The target is a cupin domain-containing protein from Microbispora rosea.

Target sequence: MALDVAACADIIHAVGVWQHGPGVSTDTEADEVFVVLRGSATIEVENGPVLDVGPGDVVLMPGGARTVWTVHETLRKVYAVRP

Starting nanobody, numbered sequentially along the chain: QVQLVESGGGLVQAGGSLRLSCAASGFTGPIFSMAWYRQAPGKEREWVAAIDVVLGSTKYADSVKGRFTISRDNAKNTVYLQMNSLKPEDTAVYYCYVDSLDEYWGQGTQVTVSA

Structure prediction before any mutation:
Amino acid sequence: MALDVAACADIIHAVGVWQHGPGVSTDTEADEVFVVLRGSATIEVENGPVLDVGPGDVVLMPGGARTVWTVHETLRKVYAVRP
Amino acid sequence: QVQLVESGGGLVQAGGSLRLSCAASGFTGPIFSMAWYRQAPGKEREWVAAIDVVLGSTKYADSVKGRFTISRDNAKNTVYLQMNSLKPEDTAVYYCYVDSLDEYWGQGTQVTVSA
Repeated sequence: MALDVAACADIIHAVGVWQHGPGVSTDTEADEVFVVLRGSATIEVENGPVLDVGPGDVVLMPGGARTVWTVHETLRKVYAVRP
Repeated sequence: QVQLVESGGGLVQAGGSLRLSCAASGFTGPIFSMAWYRQAPGKEREWVAAIDVVLGSTKYADSVKGRFTISRDNAKNTVYLQMNSLKPEDTAVYYCYVDSLDEYWGQGTQVTVSA
């Protein structure tokens, strides 16, 4: 079954590349999926899990999640964000 | 050729403000994000703030959140850092960074915050 390209456009608002140098940041997340290309970070989700992420990891972030990112090595990710 | 031209650094008293600018030109590929880093004497270079060019979203190191604002003008390739409520610990060389098909760094601009 082939995926309809028009239907994908209704699901994905944007695709991009993001890079975050070492440090600590807090954020309210978009509803997104990302794949880590390089680097490492610990992501603490408020009222949720603590995730250690590195190359090849796929992460699903529910929109509105509050997070603390501790980036240990410059993290580069490819992401897709839903409307 | 790619050029990053930084300006706006200087000496300011604690509690004061500065606005840094970085004009980026000569890019032939996509720009993914633009950012500011800083390096204080004897310390590692640290990430300060970044703006996602695709989403327009901004992120900040916890140490500067609420005091610094990163922005990008409508002409698209100039990034700013508005630094308010400056503290002596903000003293550093501030570097513009552009994430494209390669990494591009400015030469840095000195910010000095006196007590």

Every structure and binding effect described here is a computational prediction, not a measurement.

## Mutant 1

With Ala50→Tyr in the binder's CDR2, predicted binding suffers badly. Ala50 lies against the target's Trp18, whereas the tyrosine mutant finds no reliable docking position. There is probably too little room for a ring here.

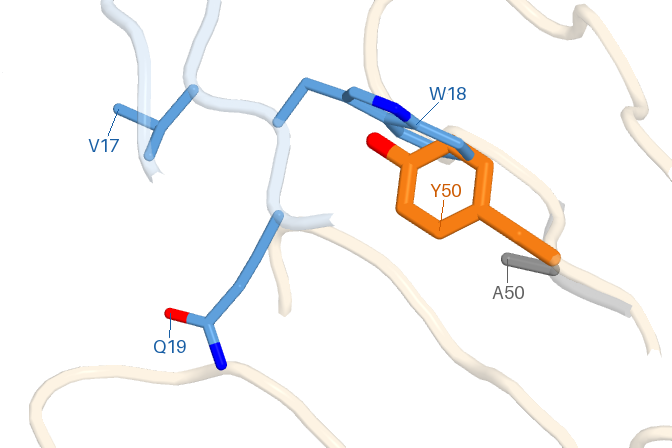
Ala50→Tyr overlaid on the parent's pose, with the old side chain gray, the new one orange and target Val17, Trp18 and Gln19 blue. The close-ups each come from a single predicted structure, whose polar contacts are dashed; the text counts only contacts that most of the models share.

## Mutant 2

The Asp52→Thr mutant's predicted grip is far looser than before. In CDR2, Asp52 rests against target Trp18 and hydrogen-bonds to target Tyr79. Threonine yields no dependable model of the complex, perhaps because its branched side chain fits this spot poorly.

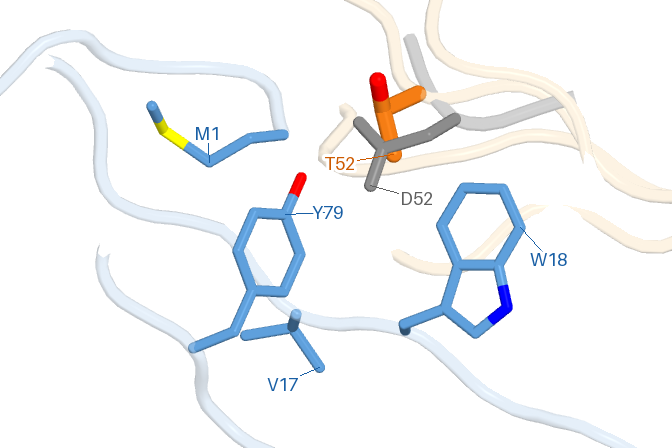
Asp52→Thr with target Val17, Trp18 and Tyr79.

## Mutant 3

In the presence of Asp99→Gln, in CDR3, modelled binding appears diminished. Glutamine trades the aspartate's salt bridge with target Arg76 for contact with target Val17. The binder's Glu103 takes over the bridge, but its Asp62 loses a hydrogen bond to target Thr26, which may contribute to the decline.

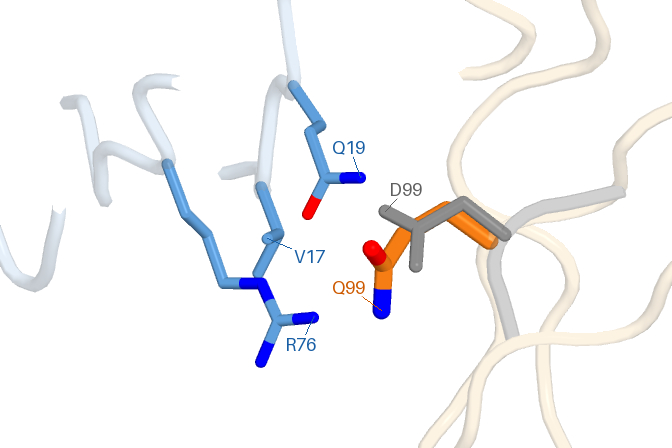
Asp99→Gln with target Val17, Gln19 and Arg76.

## Mutant 4

Between Asp52→Phe and the parent sequence, the predicted advantage goes heavily to the parent. No credible complex emerges. Phenylalanine cannot reproduce the hydrogen bond to target Tyr79, and its bulk may crowd target Trp18.

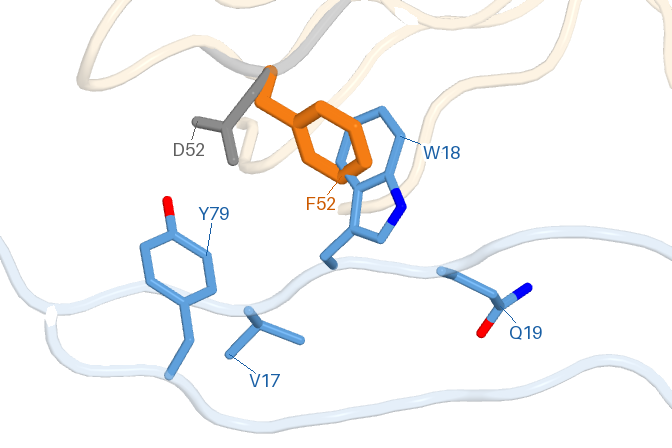
Asp52→Phe overlaid on the parent's pose, with target Val17, Trp18, Gln19 and Tyr79.

## Mutant 5

With Ile51→Val in CDR2 and Asp99→Leu in CDR3, predicted binding improves. Either residue at 51 only grazes target Trp18. Leu99 gives up the salt bridge and brushes target Val17, Gln19 and Arg76, while the binder's Glu103 gains a bridge to Arg76 and a hydrogen bond to Gln19.

That bridge also forms in mutant 3, so it cannot be the whole explanation. Leucine may suit the partly nonpolar surroundings, although its effect is not separable from that of Val51. Both substitutions enter the parent sequence.

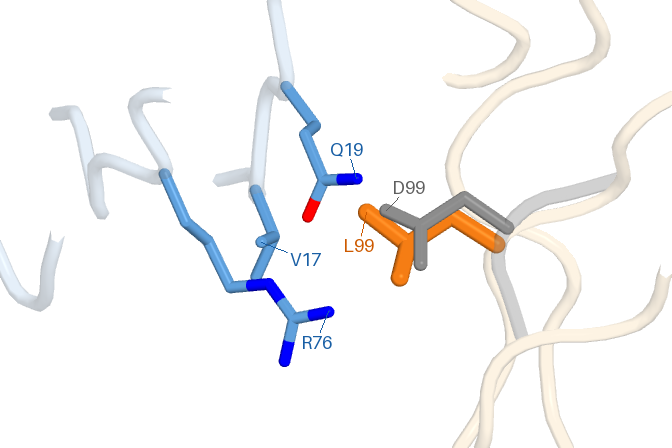
Asp99→Leu with target Val17, Gln19 and Arg76.

## Mutant 6

Carrying Phe32→Tyr in CDR1 and Leu55→Met in CDR2, this mutant is predicted to hold the target more loosely. Tyr32 keeps the contact with target Val17, and Met55 touches target Val81 as well as Tyr79. These contacts do not explain the loss.

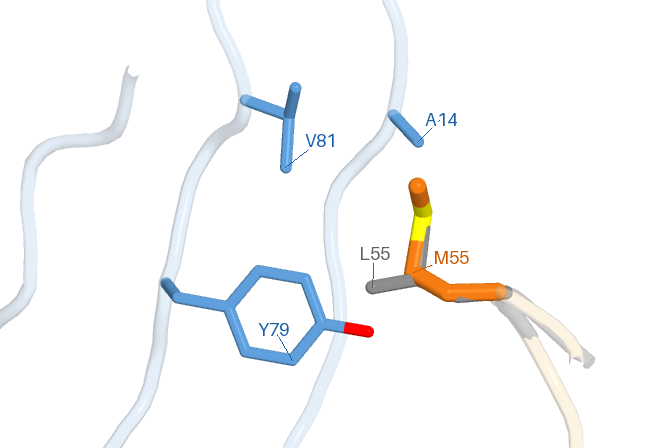
Leu55→Met with target Ala14, Tyr79 and Val81.

## Mutant 7

In the presence of Tyr97→Leu, in CDR3, computed binding appears enhanced. Tyrosine's hydrogen bond to target Gln19 gives way to a glancing contact, and the binder's Leu99 now settles against Gln19. A smaller residue at 97 may let the loop sit better, outweighing the lost bond. Leu97 joins the parent sequence.

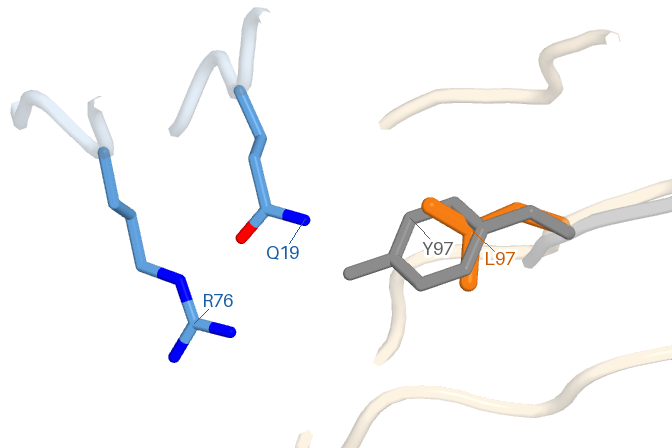
Tyr97→Leu with target Gln19 and Arg76.

## Mutant 8

Set against Glu103→Leu, in CDR3, the parent sequence has a large predicted advantage. Leucine still touches target Gln19 but can neither hydrogen-bond to it nor form the salt bridge with target Arg76. The binder's Leu99 shifts from Gln19 toward target Val17 and Trp18. With Asp99 already gone, this substitution probably leaves Arg76 without an acidic partner.

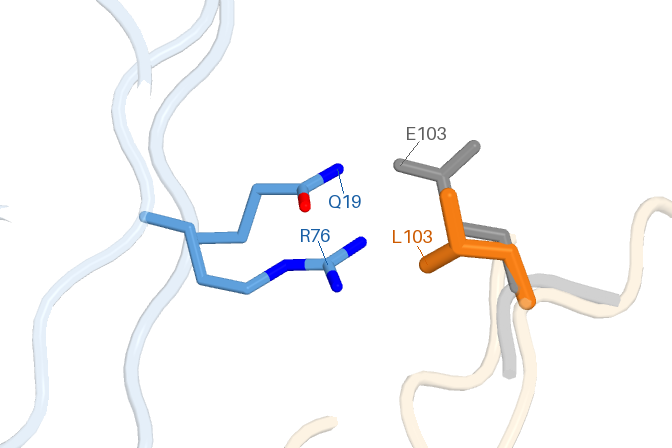
Glu103→Leu with target Gln19 and Arg76.

## Mutant 9

With Phe32→Tyr and, in CDR2, Lys59→Gln, predicted binding suffers. Tyr32 again stays against target Val17. Lys59 lies along target Trp18 and forms a salt bridge with target Asp27; glutamine instead touches and hydrogen-bonds to Trp18 and Ser25 of the target. Tyr32 appears in both this mutant and mutant 6, which makes it a suspect, but it is never tested alone.

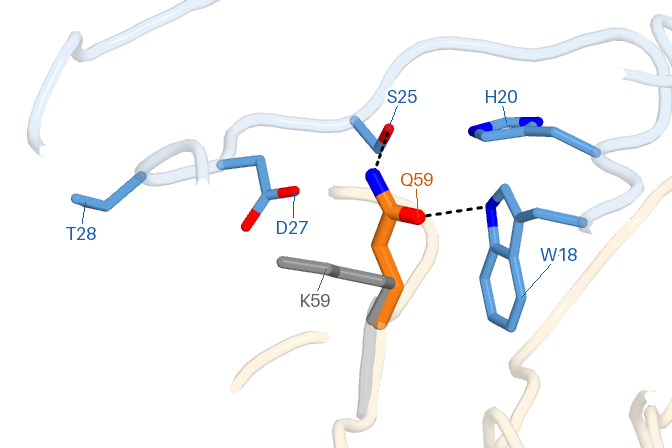
Lys59→Gln with target Trp18, His20, Ser25 and Asp27.

## Mutant 10

The predicted grip of the mutant combining Ser33→Asp in CDR1 with Asp52→Glu and Leu55→Val is far looser. Asp33 keeps serine's contact with target Trp18 and adds a hydrogen bond to the backbone of target Gln19. Glu52 still meets Trp18 but loses the bond to target Tyr79, and the shorter Val55 no longer reaches target Val81. Two carboxylates beside one tryptophan may be unfavorable, though no single substitution can be blamed.

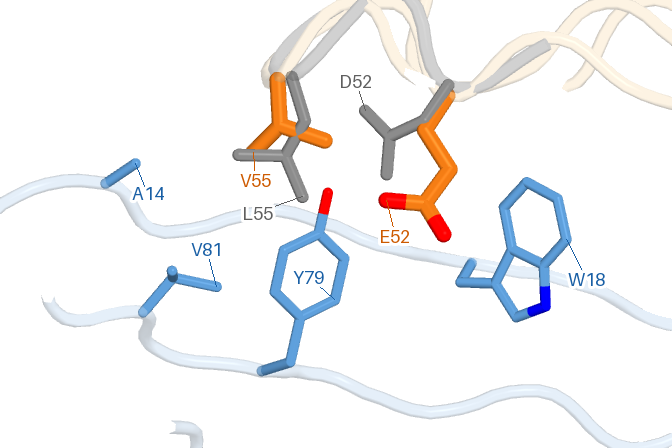
Leu55→Val and Asp52→Glu with target Trp18, Tyr79 and Val81.

## Mutant 11

In the presence of Val54→Phe and Lys59→Tyr, both in CDR2, modelled binding appears diminished. Val54 skims target Ala14, Val15 and Tyr79, whereas phenylalanine leans on Ala14. Tyr59 keeps contact with target Trp18 and Asp27 but forfeits the salt bridge. Either ring may be an awkward fit.

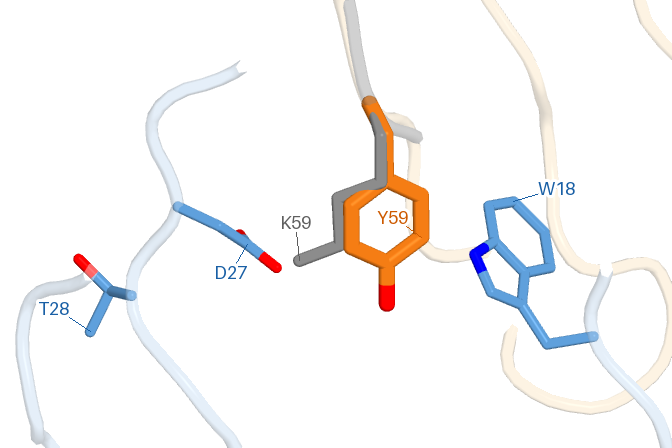
Lys59→Tyr with target Trp18, Asp27 and Thr28.

## Mutant 12

Between Phe32→Asp, Asp52→Ser and Leu97→Val together and the parent sequence, predicted binding is roughly a tie. Asp32 still touches target Val17, Ser52 meets target Trp18 without bonding to Tyr79, and Val97 has no lasting contact. The binder's Leu99 gains contact with Val17 and Trp18, while its Glu103 loses the bridge to target Arg76.

In this combination, then, neither the Tyr79 bond nor the Arg76 bridge is indispensable. Serine may be tolerated at 52 because, like aspartate, it is compact and unbranched at the β-carbon. The parent sequence is retained.

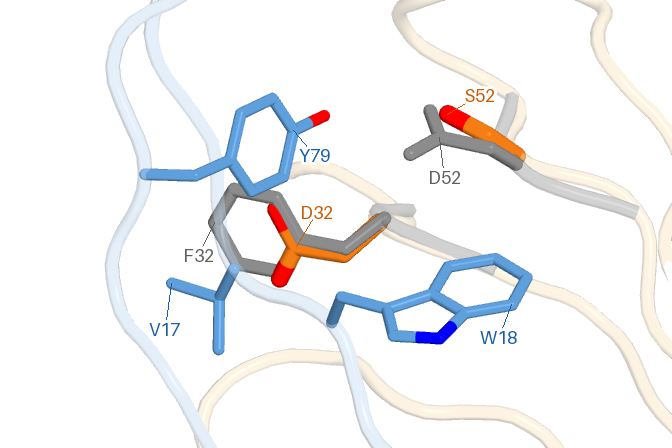
Asp52→Ser and Phe32→Asp with target Val17, Trp18 and Tyr79.

## Mutant 13

With Leu55→Val and Leu97→Tyr, predicted binding suffers. Val55 keeps target Tyr79 but loses Val81. Tyr97 recovers its hydrogen bond to target Gln19, yet the binder's Leu99 loses its hold on Gln19, and framework Tyr37 loses a hydrogen bond to the backbone of target Gly21. This mirrors mutant 7, although Val55 may share the cost.

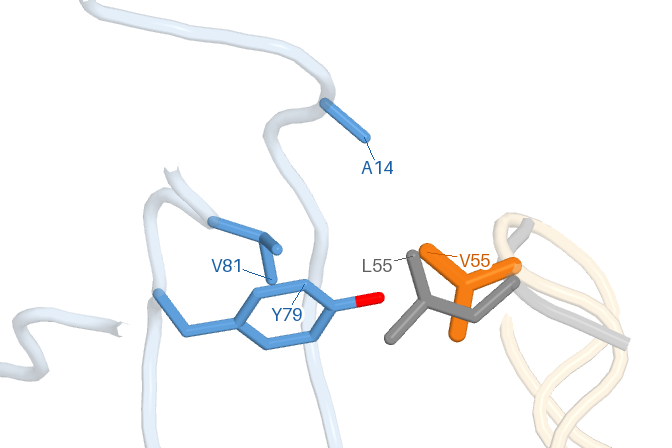
Leu55→Val with target Ala14, Tyr79 and Val81.

## Mutant 14

The mutant with Phe32→Gly, Leu55→Asn and Leu99→Trp has a far looser predicted grip. The original side chains cover target Val17, Tyr79 with Val81, and Gln19, respectively; the mutant has no trustworthy docking position. Stripping nonpolar surface from two sites while adding bulk at a third could account for this.

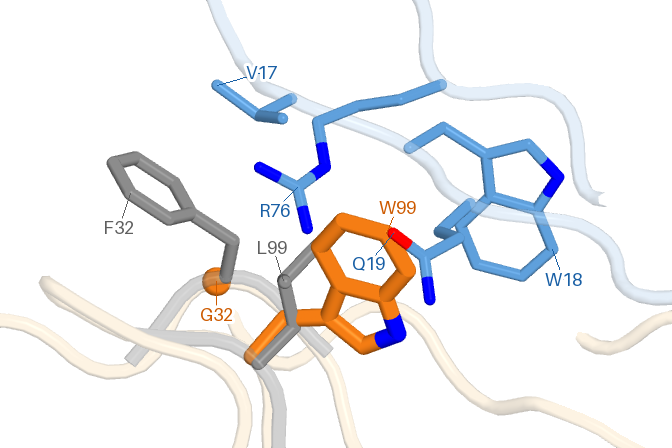
Leu99→Trp and Phe32→Gly overlaid on the parent's pose, with target Val17, Trp18, Gln19 and Arg76.

## Mutant 15

In the presence of Val54→Ile, Lys59→Leu and Leu97→Asn, computed binding appears enhanced. Ile54 extends valine's light contacts to target Gly16. Leu59 loses the salt bridge but lies against target Trp18, Ser25 and Asp27. Asn97, like leucine, only grazes target Gln19, and the binder's Leu99 loses its close contact there.

Nonpolar packing at 59 may repay the lost charge pair, since exposed salt bridges often contribute little, but the credit belongs to the group. All three substitutions enter the parent sequence.

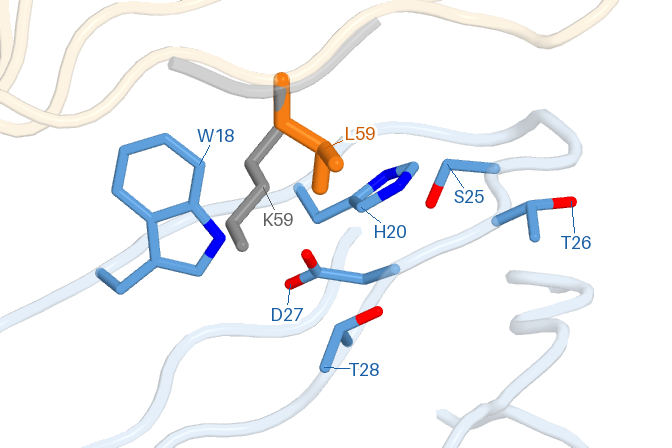
Lys59→Leu with target Trp18, Ser25 and Asp27.

## Mutant 16

Compared with Asp52→Tyr, Leu55→Ile and Asn97→Ile together, the parent sequence has the predicted advantage. Tyr52 still touches target Trp18 but hydrogen-bonds to the backbone of target Gln19 instead of to Tyr79. Ile55 keeps the Tyr79 contact, and Ile97 makes no persistent one. The binder's Ser33, Ala50 and Leu59 all lose contact with Trp18, suggesting that the new ring displaces them.

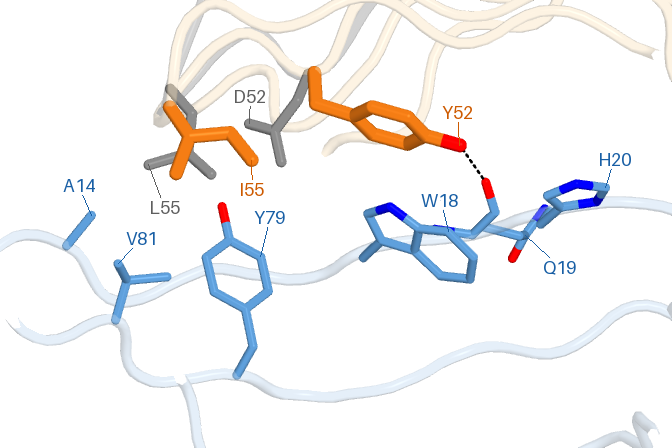
Asp52→Tyr and Leu55→Ile with target Trp18, Gln19 and Tyr79.

## What the predictions favor

Mutant 15 is the best design overall, with a confidently modelled interface and far better predicted binding than the start. It carries Ile51→Val, Val54→Ile, Lys59→Leu, Tyr97→Asn and Asp99→Leu.

Final sequence: QVQLVESGGGLVQAGGSLRLSCAASGFTGPIFSMAWYRQAPGKEREWVAAVDVILGSTLYADSVKGRFTISRDNAKNTVYLQMNSLKPEDTAVYYCNVLSLDEYWGQGTQVTVSA

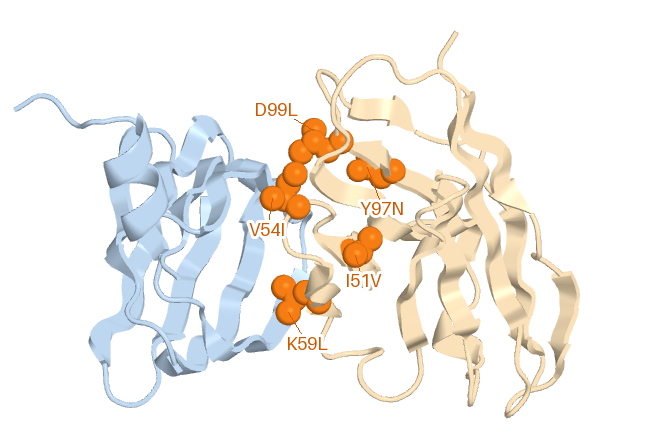
The final complex, with the target pale blue, the binder pale orange and side chains that differ from the start as orange spheres.

The interface centers on target Trp18, surrounded by the binder's Ser33, Ala50, Asp52 and Leu59. The predictions favor small side chains at the first three positions and leucine at 59. Nearby, binder Leu55 covers target Tyr79, while binder Phe32 and Leu99 meet target Val17. Phenylalanine at 32 may not be essential, given the tie with aspartate there.

At target Gln19 and Arg76, the predictions favor glutamate at binder position 103 and something smaller than tyrosine at 97. Framework residues Tyr37, Trp47, Asp62 and Lys65 hold the target stretch from His20 to Thr26, though their importance is untested.

The substitutions to avoid are rings at binder positions 50 and 52, threonine at 52, glutamine at 99 and leucine at 103. Changes at 55, tyrosine at 32 and aromatics at 54 and 59 also accompany predicted losses, but only in combinations. Throughout, an added hydrogen bond or salt bridge does not guarantee better predicted binding, and the fit of neighboring residues seems to matter as much.